# Mutating a minibinder against a BD-FAE-like protein

The target was a BD-FAE-like domain-containing protein from Alphaproteobacteria: MSFSLVGLLNFASPGDRRSRRLASGLNYGARPKQRLDVYGPRQASGPVPVVIYIYGGAWNEGDRRDFAFVARWLAGLGYLVVVPDYRVLPEVEYPVFLEDCAEAVRWTLQHAAGFGGDASRLALAGHSAGAYNAVMLALQPSYGVADAIDAVVGLSGPYNFYPFDVPISIRTFSGAADPLATQPVNLVSSAAPPMFLASADGDTVVGPQNTVALAHRLREHGVAVIERHFPGFTHPSTLLELGSLLSRRSSLAGEVAEFLAHTLRLAPPDSDAMIGARKEGAGR

The starting design was a 90-residue minibinder: MKRRSFARFFSSRSSRDDKELLDYFAENPEALRLFISRVAKRLGLSSSSFRAFSSRMRSLFSRYRNGEISSKELLSDMEDVLYDFDDKDD

The predicted pose of the binder on its target:
Amino acid sequence: MSFSLVGLLNFASPGDRRSRRLASGLNYGARPKQRLDVYGPRQASGPVPVVIYIYGGAWNEGDRRDFAFVARWLAGLGYLVVVPDYRVLPEVEYPVFLEDCAEAVRWTLQHAAGFGGDASRLALAGHSAGAYNAVMLALQPSYGVADAIDAVVGLSGPYNFYPFDVPISIRTFSGAADPLATQPVNLVSSAAPPMFLASADGDTVVGPQNTVALAHRLREHGVAVIERHFPGFTHPSTLLELGSLLSRRSSLAGEVAEFLAHTLRLAPPDSDAMIGARKEGAGR
Amino acid sequence: MKRRSFARFFSSRSSRDDKELLDYFAENPEALRLFISRVAKRLGLSSSSFRAFSSRMRSLFSRYRNGEISSKELLSDMEDVLYDFDDKDD
């Protein structure tokens, strides 16, 4: 059993005094990997919008506890944050990890109010395989949750990678009855929610063309999309910007925060606190 | 909490995606230095233990960068170093 480097990074990453973990290891299903953690702001004047963060790991690994740094950052911004586990290879293949994530969304819709969340304002966010999962749930009505998803943040996600030509994609998707339906680019409709899609120009694991292709399809259907490509970034960089010790303090985290605040109608921070940020569109 | 077990901070996660993060550290020495320092601080290491821990970790990444050990060997050796310092008190 190898140790998890992301888990060690999470351990070393800063906390956020504005956030707390509200619950740990809550069951959204009967299986050991059907558990989630809940984070929220330490103080809120009313119900807050909800973000579900879906981690990556090539559909064959991952642990919700390793991504607390992302959840702390989002909760510190004022969101109720849900971080689910989900079943992965070799235990399950496509589409079971998507069905698990959909069940986590349904759990959130049912229980968010008990944690101070307003699930009528809900986004999914994910990195790598987690971005794939988030986008698929928003685009494919058959998972039963697309209508509940108001926005998606996709970071370094694979969205157009058929035909399957690397071992992990072959193993994960080869059993699909319709392999074209596994590809987010083929599922876009005008019902899709607005999306923030970011990629790393130096990403050799998930090429930036995935983000280009999905953003193009979204625009063709009149769906609002923010498409960002970051020079000097590699595959982990888009994750590392979200509350980790290793953030380069690029514009990515601020742009994600602004997108979520706009689409989920989060109350703006105190205008005195915003003076140093000098962000376009932050004229509150 | 008087002592931390490093095993509690590691999931059963495979090391496949860890290779990309290891390569990030190998290409970004200042990021690696910061990471090592913060791990040592969170573990509560004494000054002498901190220096020994940092030296061993940097040596492992140097060997990885030079092609002397694989990513799987690096992760395994890092785990051994973390284990060696898990019970250290000064």

The site centred on the target's hydrophobic N-terminal stretch, including Phe3, Leu5, Val6, Leu8, Leu9 and Phe11. Nearby, the target offered a second greasy patch at Pro236, Leu240, Leu245 and Leu246, and a charged region at Glu61, Asp63, Arg65 and Asp66.

All structures and effects on binding here were computed, not measured. Each trial mutated the best design so far, the baseline, and was compared with it. Residues belong to the binder unless identified as the target's.

## Trial 1: Arg13 to Trp, Leu21 to Phe, Glu79 to Leu

Loop residue Arg13 only grazed the target. Leu21 in helix 2 sat against target Leu5, Val6 and Leu240, and Glu79 in helix 5 against target Phe3.

Predicted affinity was lower. Trp13 and Leu79 both met target Phe3, and Phe21 added target Pro236, but the binder shifted. The extra hydrophobic surface may have come at the expense of fit.

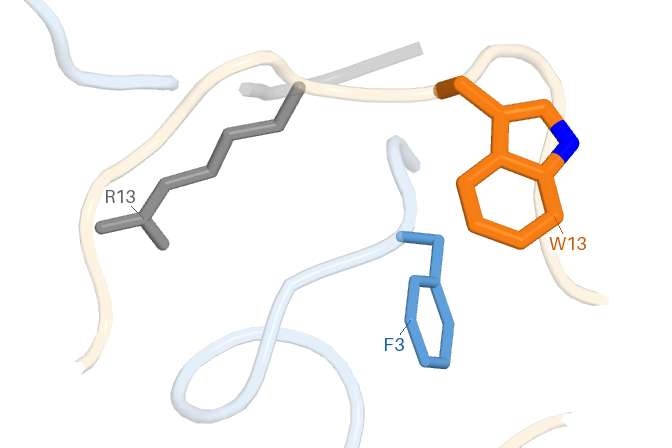
Arg13 to Trp near target Phe3, with the old binder overlaid on the new pose, the old side chain gray, the new one orange and the target blue. In every panel, a dashed line is a polar contact in that particular model; some don't hold up in repeat predictions, and the text doesn't count them.

## Trial 2: Arg16 to Tyr, Val39 to Leu, Leu82 to Met

Loop residue Arg16 brushed the region around target Glu61. Val39 in helix 3 touched target Leu8, while Leu82 in helix 5 bridged target Phe3 and Leu8.

The mutations were predicted to destabilize the complex. In a shifted pose, Leu39 also reached target Phe11 and Ala12, but Met82 lost target Leu8, possibly loosening the central packing.

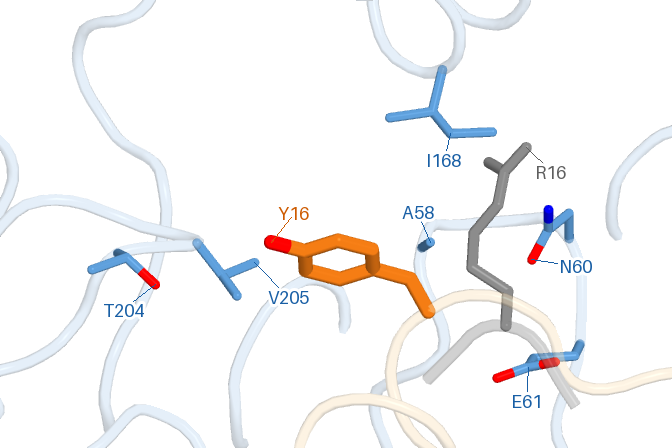
Arg16 to Tyr, with target Ala58, Asn60, Glu61 and Ile168.

## Trial 3: Phe9 to Tyr, Leu75 to Asn

Phe9 in helix 1 rested on target Phe11, and Leu75 in helix 5 on target Phe3.

Predicted affinity was higher, and this became the baseline. Tyr9 kept the aromatic contact, while Asn75 largely withdrew and Arg13 settled against target Arg65. Tyrosine offers a hydrogen-bonding group without giving up the ring, but these contacts did not clearly explain the gain.

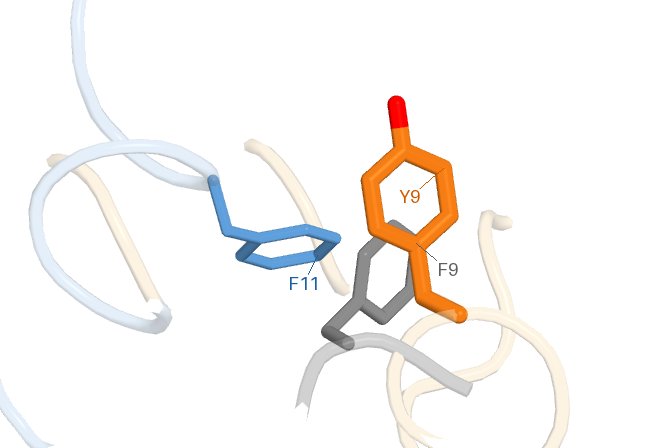
Phe9 to Tyr beside target Phe11.

## Trial 4: Leu21 to Ala, Arg42 to Leu

Leu21 nestled among target Leu5, Val6 and Leu240. Arg42 in helix 3 lay against target Phe11 and hydrogen-bonded to its backbone.

The pair was predicted to destabilize the complex greatly, and the binder could not be placed reliably. Alanine probably left a hydrophobic gap, and a leucine side chain cannot replace arginine's hydrogen bond.

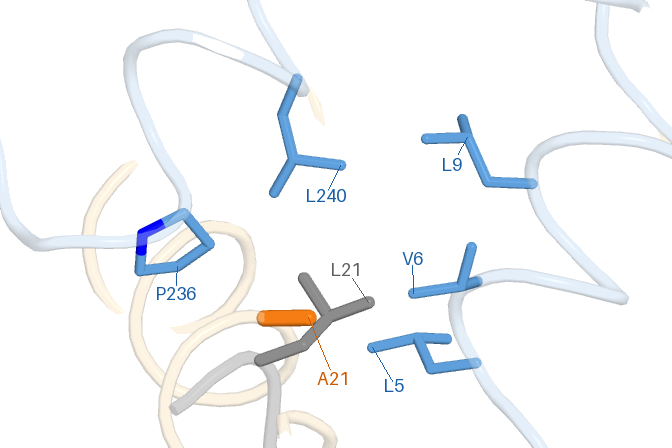
Leu21 to Ala among target Leu5, Val6, Leu9, Pro236 and Leu240.

## Trial 5: Leu21 to Ala, Leu43 to Ile

The same shortening of Leu21 came with a mutation of helix 3's Leu43, which touched target Phe11.

Again predicted affinity was far lower, with no trustworthy pose. The shared Ala21 was the likeliest cause, although it was never tested alone.

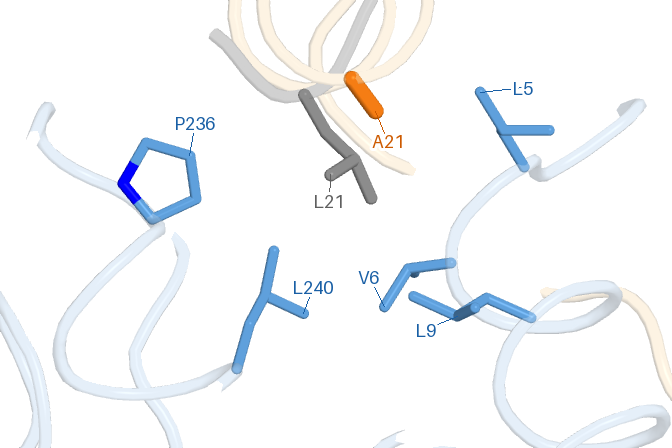
Leu21 to Ala, with target Leu5, Val6 and Leu240 nearby.

## Trial 6: Phe6 to Leu, Ser12 to Asn, Asn75 to Leu

Phe6 in helix 1 contacted target Phe3 and Leu8. Loop residue Ser12 skimmed target Arg65, and Asn75 hardly reached target Phe3 and Leu5.

This combination was predicted to stabilize the complex and was carried forward. Leu6 lay on target Phe11, the Asn12 backbone hydrogen-bonded to target Arg65, and the restored Leu75 regained target Phe3. Any of these could have helped. In this baseline, Tyr9 hydrogen-bonded to target Asn10 and the backbone of target Gly7 and Phe11.

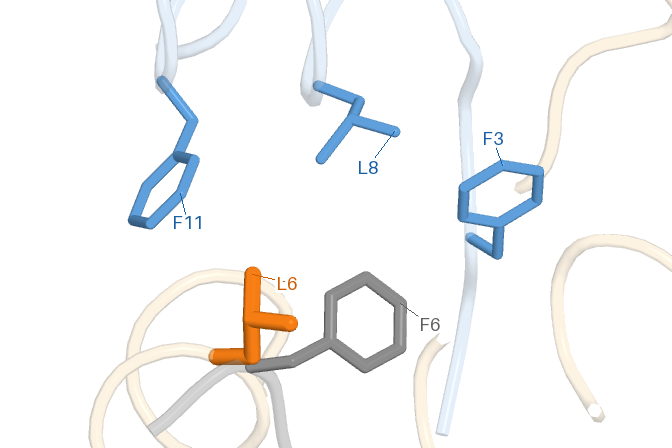
Phe6 to Leu, with target Phe3, Leu8 and Phe11.

## Trial 7: Phe10 to Tyr, Tyr24 to Met, Glu79 to Arg

Phe10 in helix 1 was surrounded by target Met1, Ser2, Phe3, Gly7 and Leu8. Tyr24 in helix 2 covered target Pro236 and Leu240, and Glu79 touched target Phe3.

The result was much lower predicted affinity. The pose changed, putting Tyr10 at a different patch around target Trp59 and Ser128, and Leu6 lost target Phe11. Perhaps the snug space around Phe10 could not accept a hydroxyl.

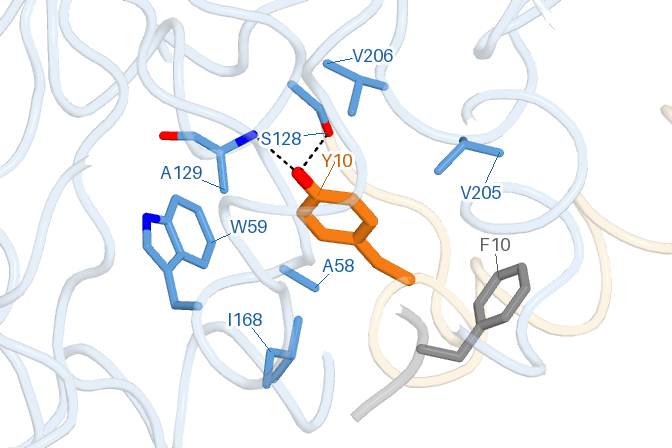
Phe10 to Tyr near target Trp59, Ser128 and Val205, with the old binder overlaid on the new pose.

## Trial 8: Met1 to Trp, Asp18 to Trp, Leu22 to Met

The binder's Met1 had no lasting target contact. Loop residue Asp18 and helix 2's Leu22 both touched target Leu5, with Asp18 also hydrogen-bonding to its backbone.

Predicted affinity was essentially unchanged, so the baseline stayed. Trp1 remained free and Met22 kept target Leu5. Trp18 met target Val6, His127, Pro236 and Leu239, packing that may have offset the lost hydrogen bond.

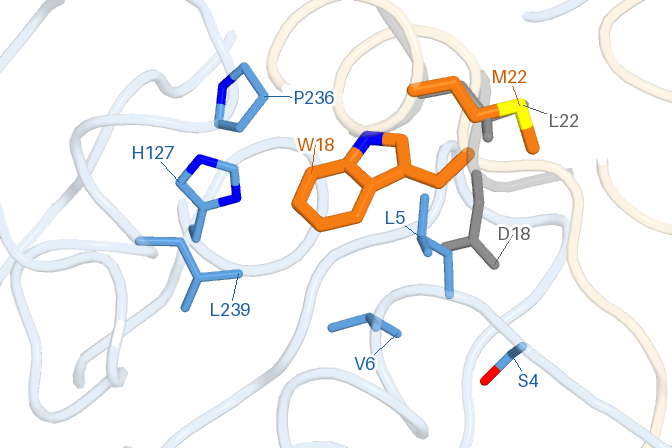
Asp18 to Trp and Leu22 to Met, with target Leu5, Val6, His127 and Pro236.

## Trial 9: Arg13 to Phe, Asp17 to Asn

By now Arg13 formed a salt bridge with target Asp66, lay along target Asp63 and Arg65, and made a backbone hydrogen bond to target Ser2. In the same loop, the Asp17 backbone bonded to target Glu61.

These mutations were predicted to destabilize the complex severely. Asn17 engaged target Glu61 more fully, but Phe13 could only rest against target Asp66, and Tyr9's hydrogen bonds disappeared. Losing the charge pair probably contributed.

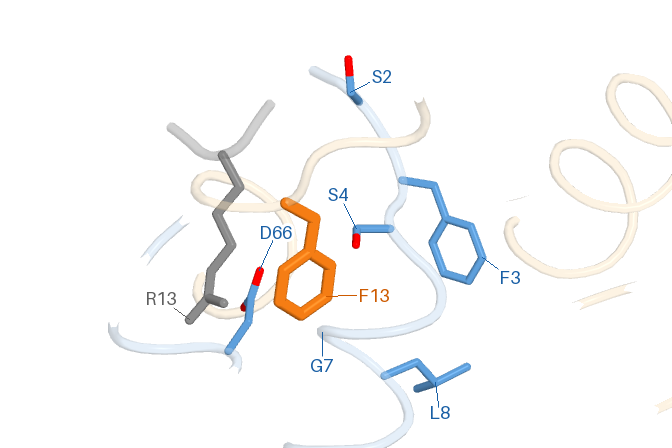
Arg13 to Phe near target Ser2 and Asp66, with the old binder overlaid on the new pose.

## Trial 10: Asp18 to Ala, Leu21 to Arg, Arg42 to Gln

Asp18 and Arg42 hydrogen-bonded to the target backbone at Leu5 and Phe11, respectively, while Leu21 occupied its hydrophobic niche.

Predicted affinity was far lower, and no dependable pose emerged. Placing a charge among the target's leucines was probably costly, and both backbone bonds were also put at risk.

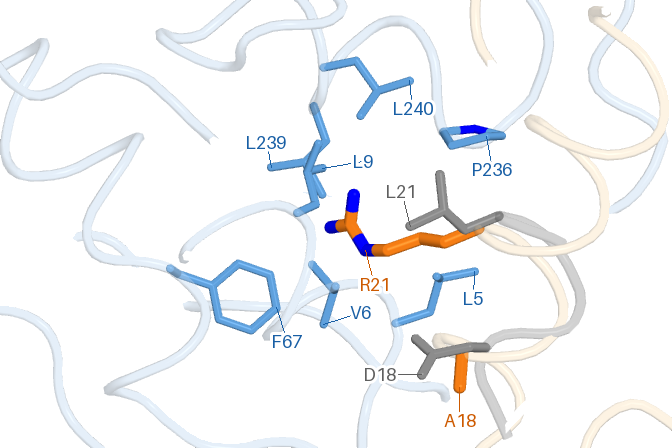
Leu21 to Arg and Asp18 to Ala near target Leu5, Val6 and Leu240, with the variant overlaid on the earlier pose.

## Trial 11: Asn28 to Phe, Leu82 to Tyr

Loop residue Asn28 had no consistent partner, whereas Leu82 touched target Phe3 and Leu8.

With both rings added, predicted affinity was much lower. Phe28 reached target Arg249 and Tyr82 kept leucine's partners, yet the binder moved and Tyr9 lost its hydrogen bonds. Added bulk may have pushed the interface out of register.

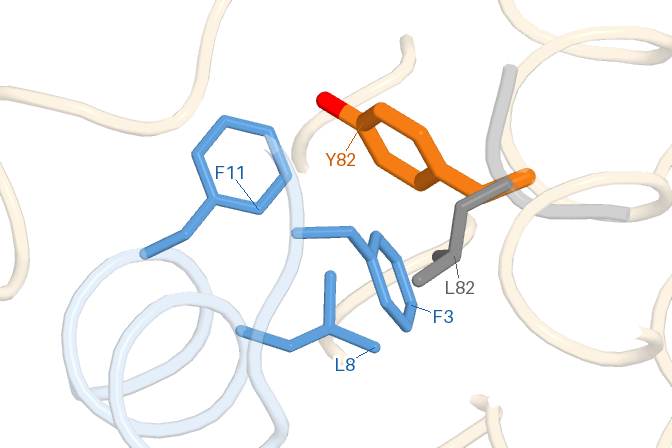
Leu82 to Tyr near target Phe3, Leu8 and Phe11, with the old binder overlaid on the new pose.

## Trial 12: Leu6 to Met, Arg13 to Glu, Arg42 to Met

Leu6 and Arg42 both contacted target Phe11, and Arg13 paired with target Asp66.

The trio was predicted to destabilize the complex strongly. In the altered pose, Met6 and Glu13 scarcely met the target, and Met42 touched target Phe11 without the hydrogen bond. The target's acidic residues plausibly repelled Glu13.

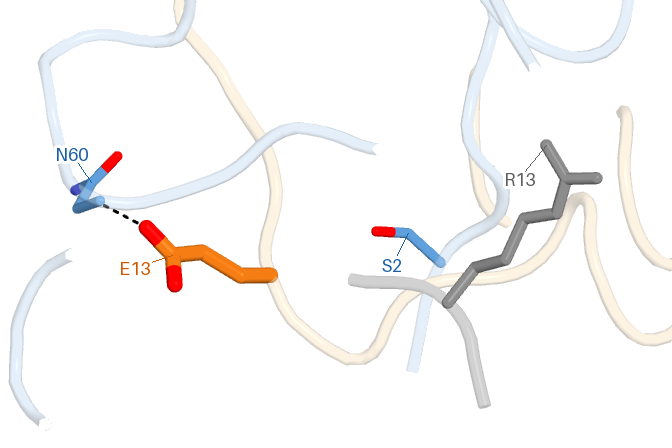
Arg13 to Glu near target Ser2 and Asn60, with the old binder overlaid on the new pose.

## Trial 13: Arg13 to Ala, Leu21 to Phe, Val39 to Thr

Arg13 supplied the salt bridge, Leu21 spanned target Leu5, Val6 and Leu240, and Val39 leaned on target Leu8.

Predicted affinity came out far lower. Ala13 retained only its backbone bond, Phe21 traded target Leu240 for Pro236, and the more polar Thr39 only brushed target Leu8. Several weakened anchors may together have let the pose shift.

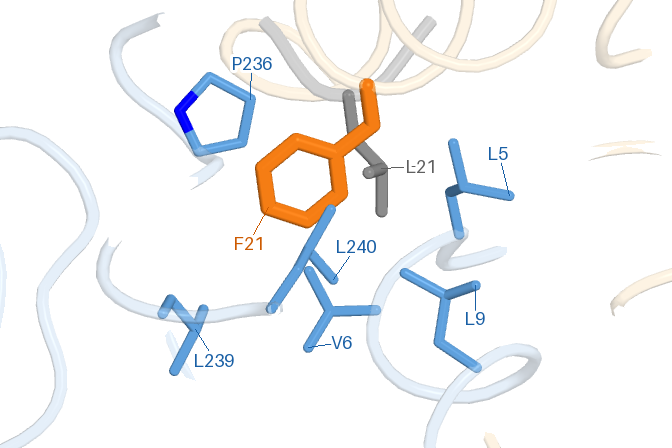
Leu21 to Phe among target Leu5, Val6, Pro236 and Leu240.

## Trial 14: Phe10 to Gly, Arg38 to Ala

Phe10 was tucked against the target's N-terminus, and Arg38 in helix 3 touched target Leu245.

This variant had lower predicted affinity. Ala38 kept its contact, but Gly10 made only glancing ones and Tyr9's hydrogen bonds rearranged. The missing ring seemed the likelier cause.

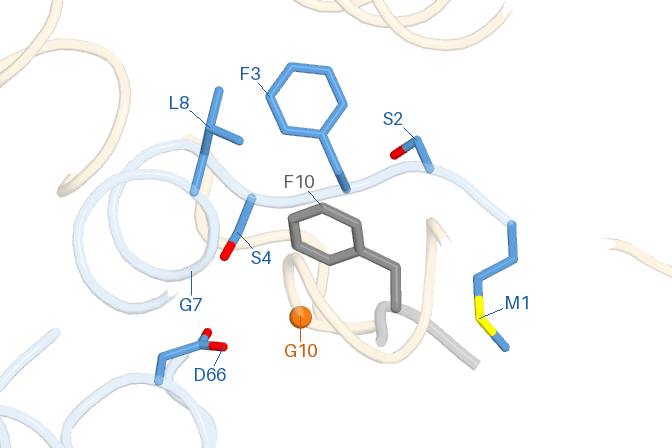
Phe10 to Gly, with target Met1, Ser2, Phe3, Gly7 and Leu8.

## Trial 15: Phe10 to Ser, Leu21 to Ile, Asn28 to Tyr

Phe10's partners included target Phe3 and Leu8, and Leu21's included target Val6 and Leu240. Asn28 had no regular partner.

Together, the mutations were predicted to destabilize the complex greatly. The binder shifted, with neither Ser10 nor Tyr28 holding a contact. Ile21 met target Leu5, Leu9 and Pro236 but missed Val6 and Leu240. Both the lost ring and isoleucine's different branching may have mattered.

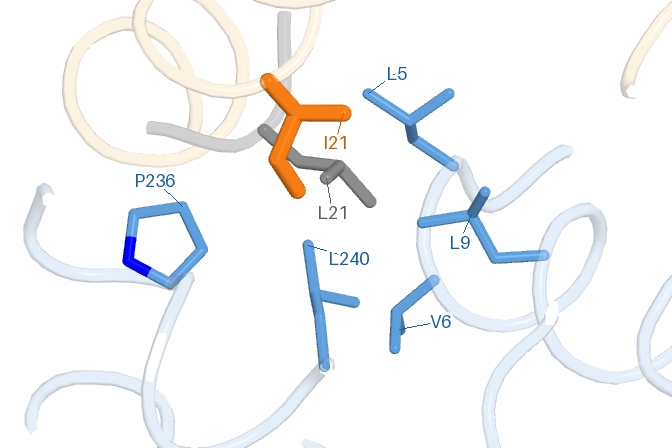
Leu21 to Ile among target Leu5, Val6, Leu9, Pro236 and Leu240.

## Trial 16: Leu6 to Thr, Glu79 to Tyr, Leu82 to Ile

Leu6 sat on target Phe11. Glu79 and Leu82 shared target Phe3, with Leu82 also reaching target Leu8.

Predicted affinity was much lower, and the pose was too uncertain to explain why. Threonine and isoleucine branch close to the backbone, which may have suited these helices less well than leucine.

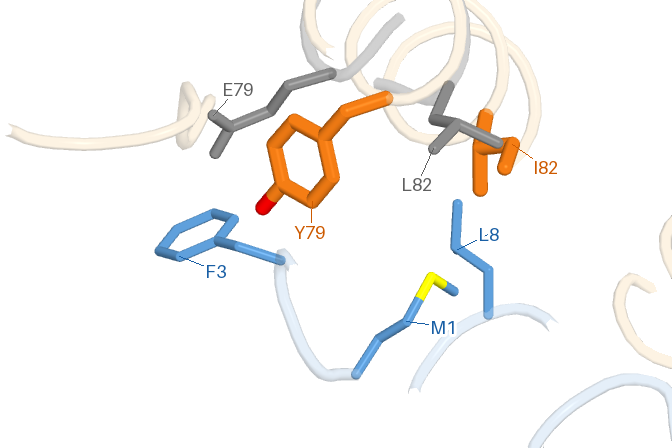
Glu79 to Tyr and Leu82 to Ile, with target Met1, Phe3 and Leu8.

## Trial 17: Ser5 to Arg, Phe35 to Leu, Arg38 to Gly

Ser5 in helix 1 made no persistent contact. In helix 3, Phe35 covered target Leu5, Leu8 and Leu9, and Arg38 touched target Leu245.

The mutations were predicted to stabilize the complex and were kept. Arg5 stayed free, Leu35 retained target Leu8 and Leu9, and Gly38 just grazed target Ala12. Ala31 and Leu34 now met target Leu246, with Leu34 leaving target Leu245, and Leu21 gained target Pro236. Smaller side chains may have let helix 3 settle more comfortably.

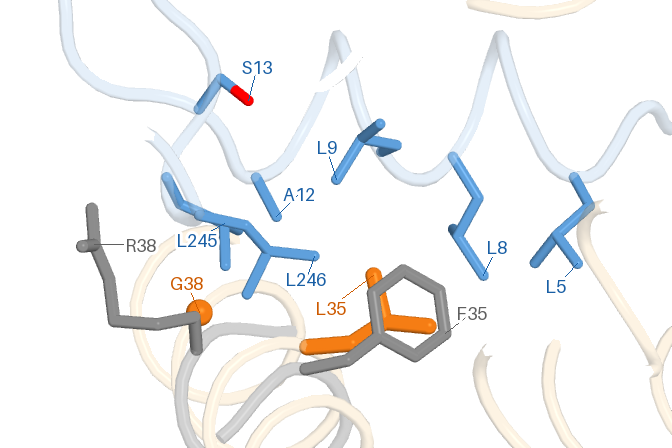
Phe35 to Leu and Arg38 to Gly, with target Leu8, Leu9, Ala12, Leu245 and Leu246.

## The final design

The best design came from trial 17: MKRRRLARYFSNRSSRDDKELLDYFAENPEALRLLISGVAKRLGLSSSSFRAFSSRMRSLFSRYRNGEISSKELLSDMEDVLYDFDDKDD

It carried Ser5 to Arg, Phe6 to Leu, Phe9 to Tyr, Ser12 to Asn, Phe35 to Leu and Arg38 to Gly. Its predicted affinity was far higher than the starting design's, and its interface was modelled with confidence.

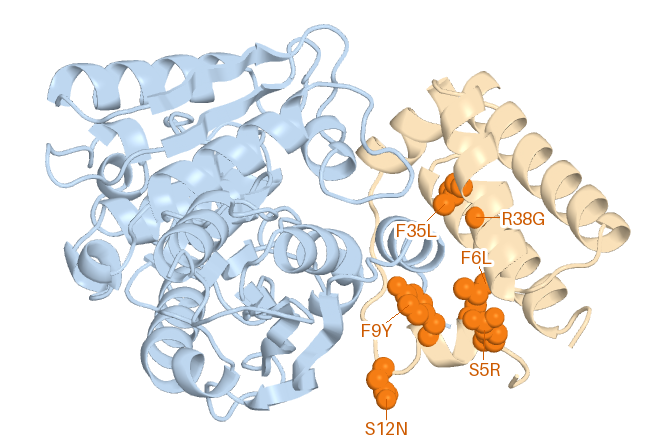
The final complex, with the target pale blue, the binder pale orange and side chains that differ from the start as orange spheres.

## What this target wants from a binder

The predictions favored a closely fitted hydrophobic surface around the target's N-terminal stretch. Phe10 and Leu82 held target Phe3 and Leu8, supported by Leu35, Val39 and Leu75. Leu6 and Leu43 covered target Phe11, and Leu21 linked target Leu5 and Val6 to the patch at target Pro236 and Leu240.

The favored polar anchors were tyrosine at binder position 9 for hydrogen bonds to the target helix, arginine at 13 to pair with target Asp66, and arginine at 42 for the backbone of target Phe11. Positions 18 and 22 tolerated change, and smaller residues suited 35 and 38 in combination.

Because mutations always came in groups, each positional preference remained an inference. Still, predicted affinity was lower in every variant that replaced Phe10, Arg13, Leu21, Val39, Arg42, Glu79 or Leu82. The predictions therefore favored keeping those residues, and avoiding gaps or charge at position 21, the loss of positive charge at 13, and extra bulk that gains a contact while displacing the rest of the binder.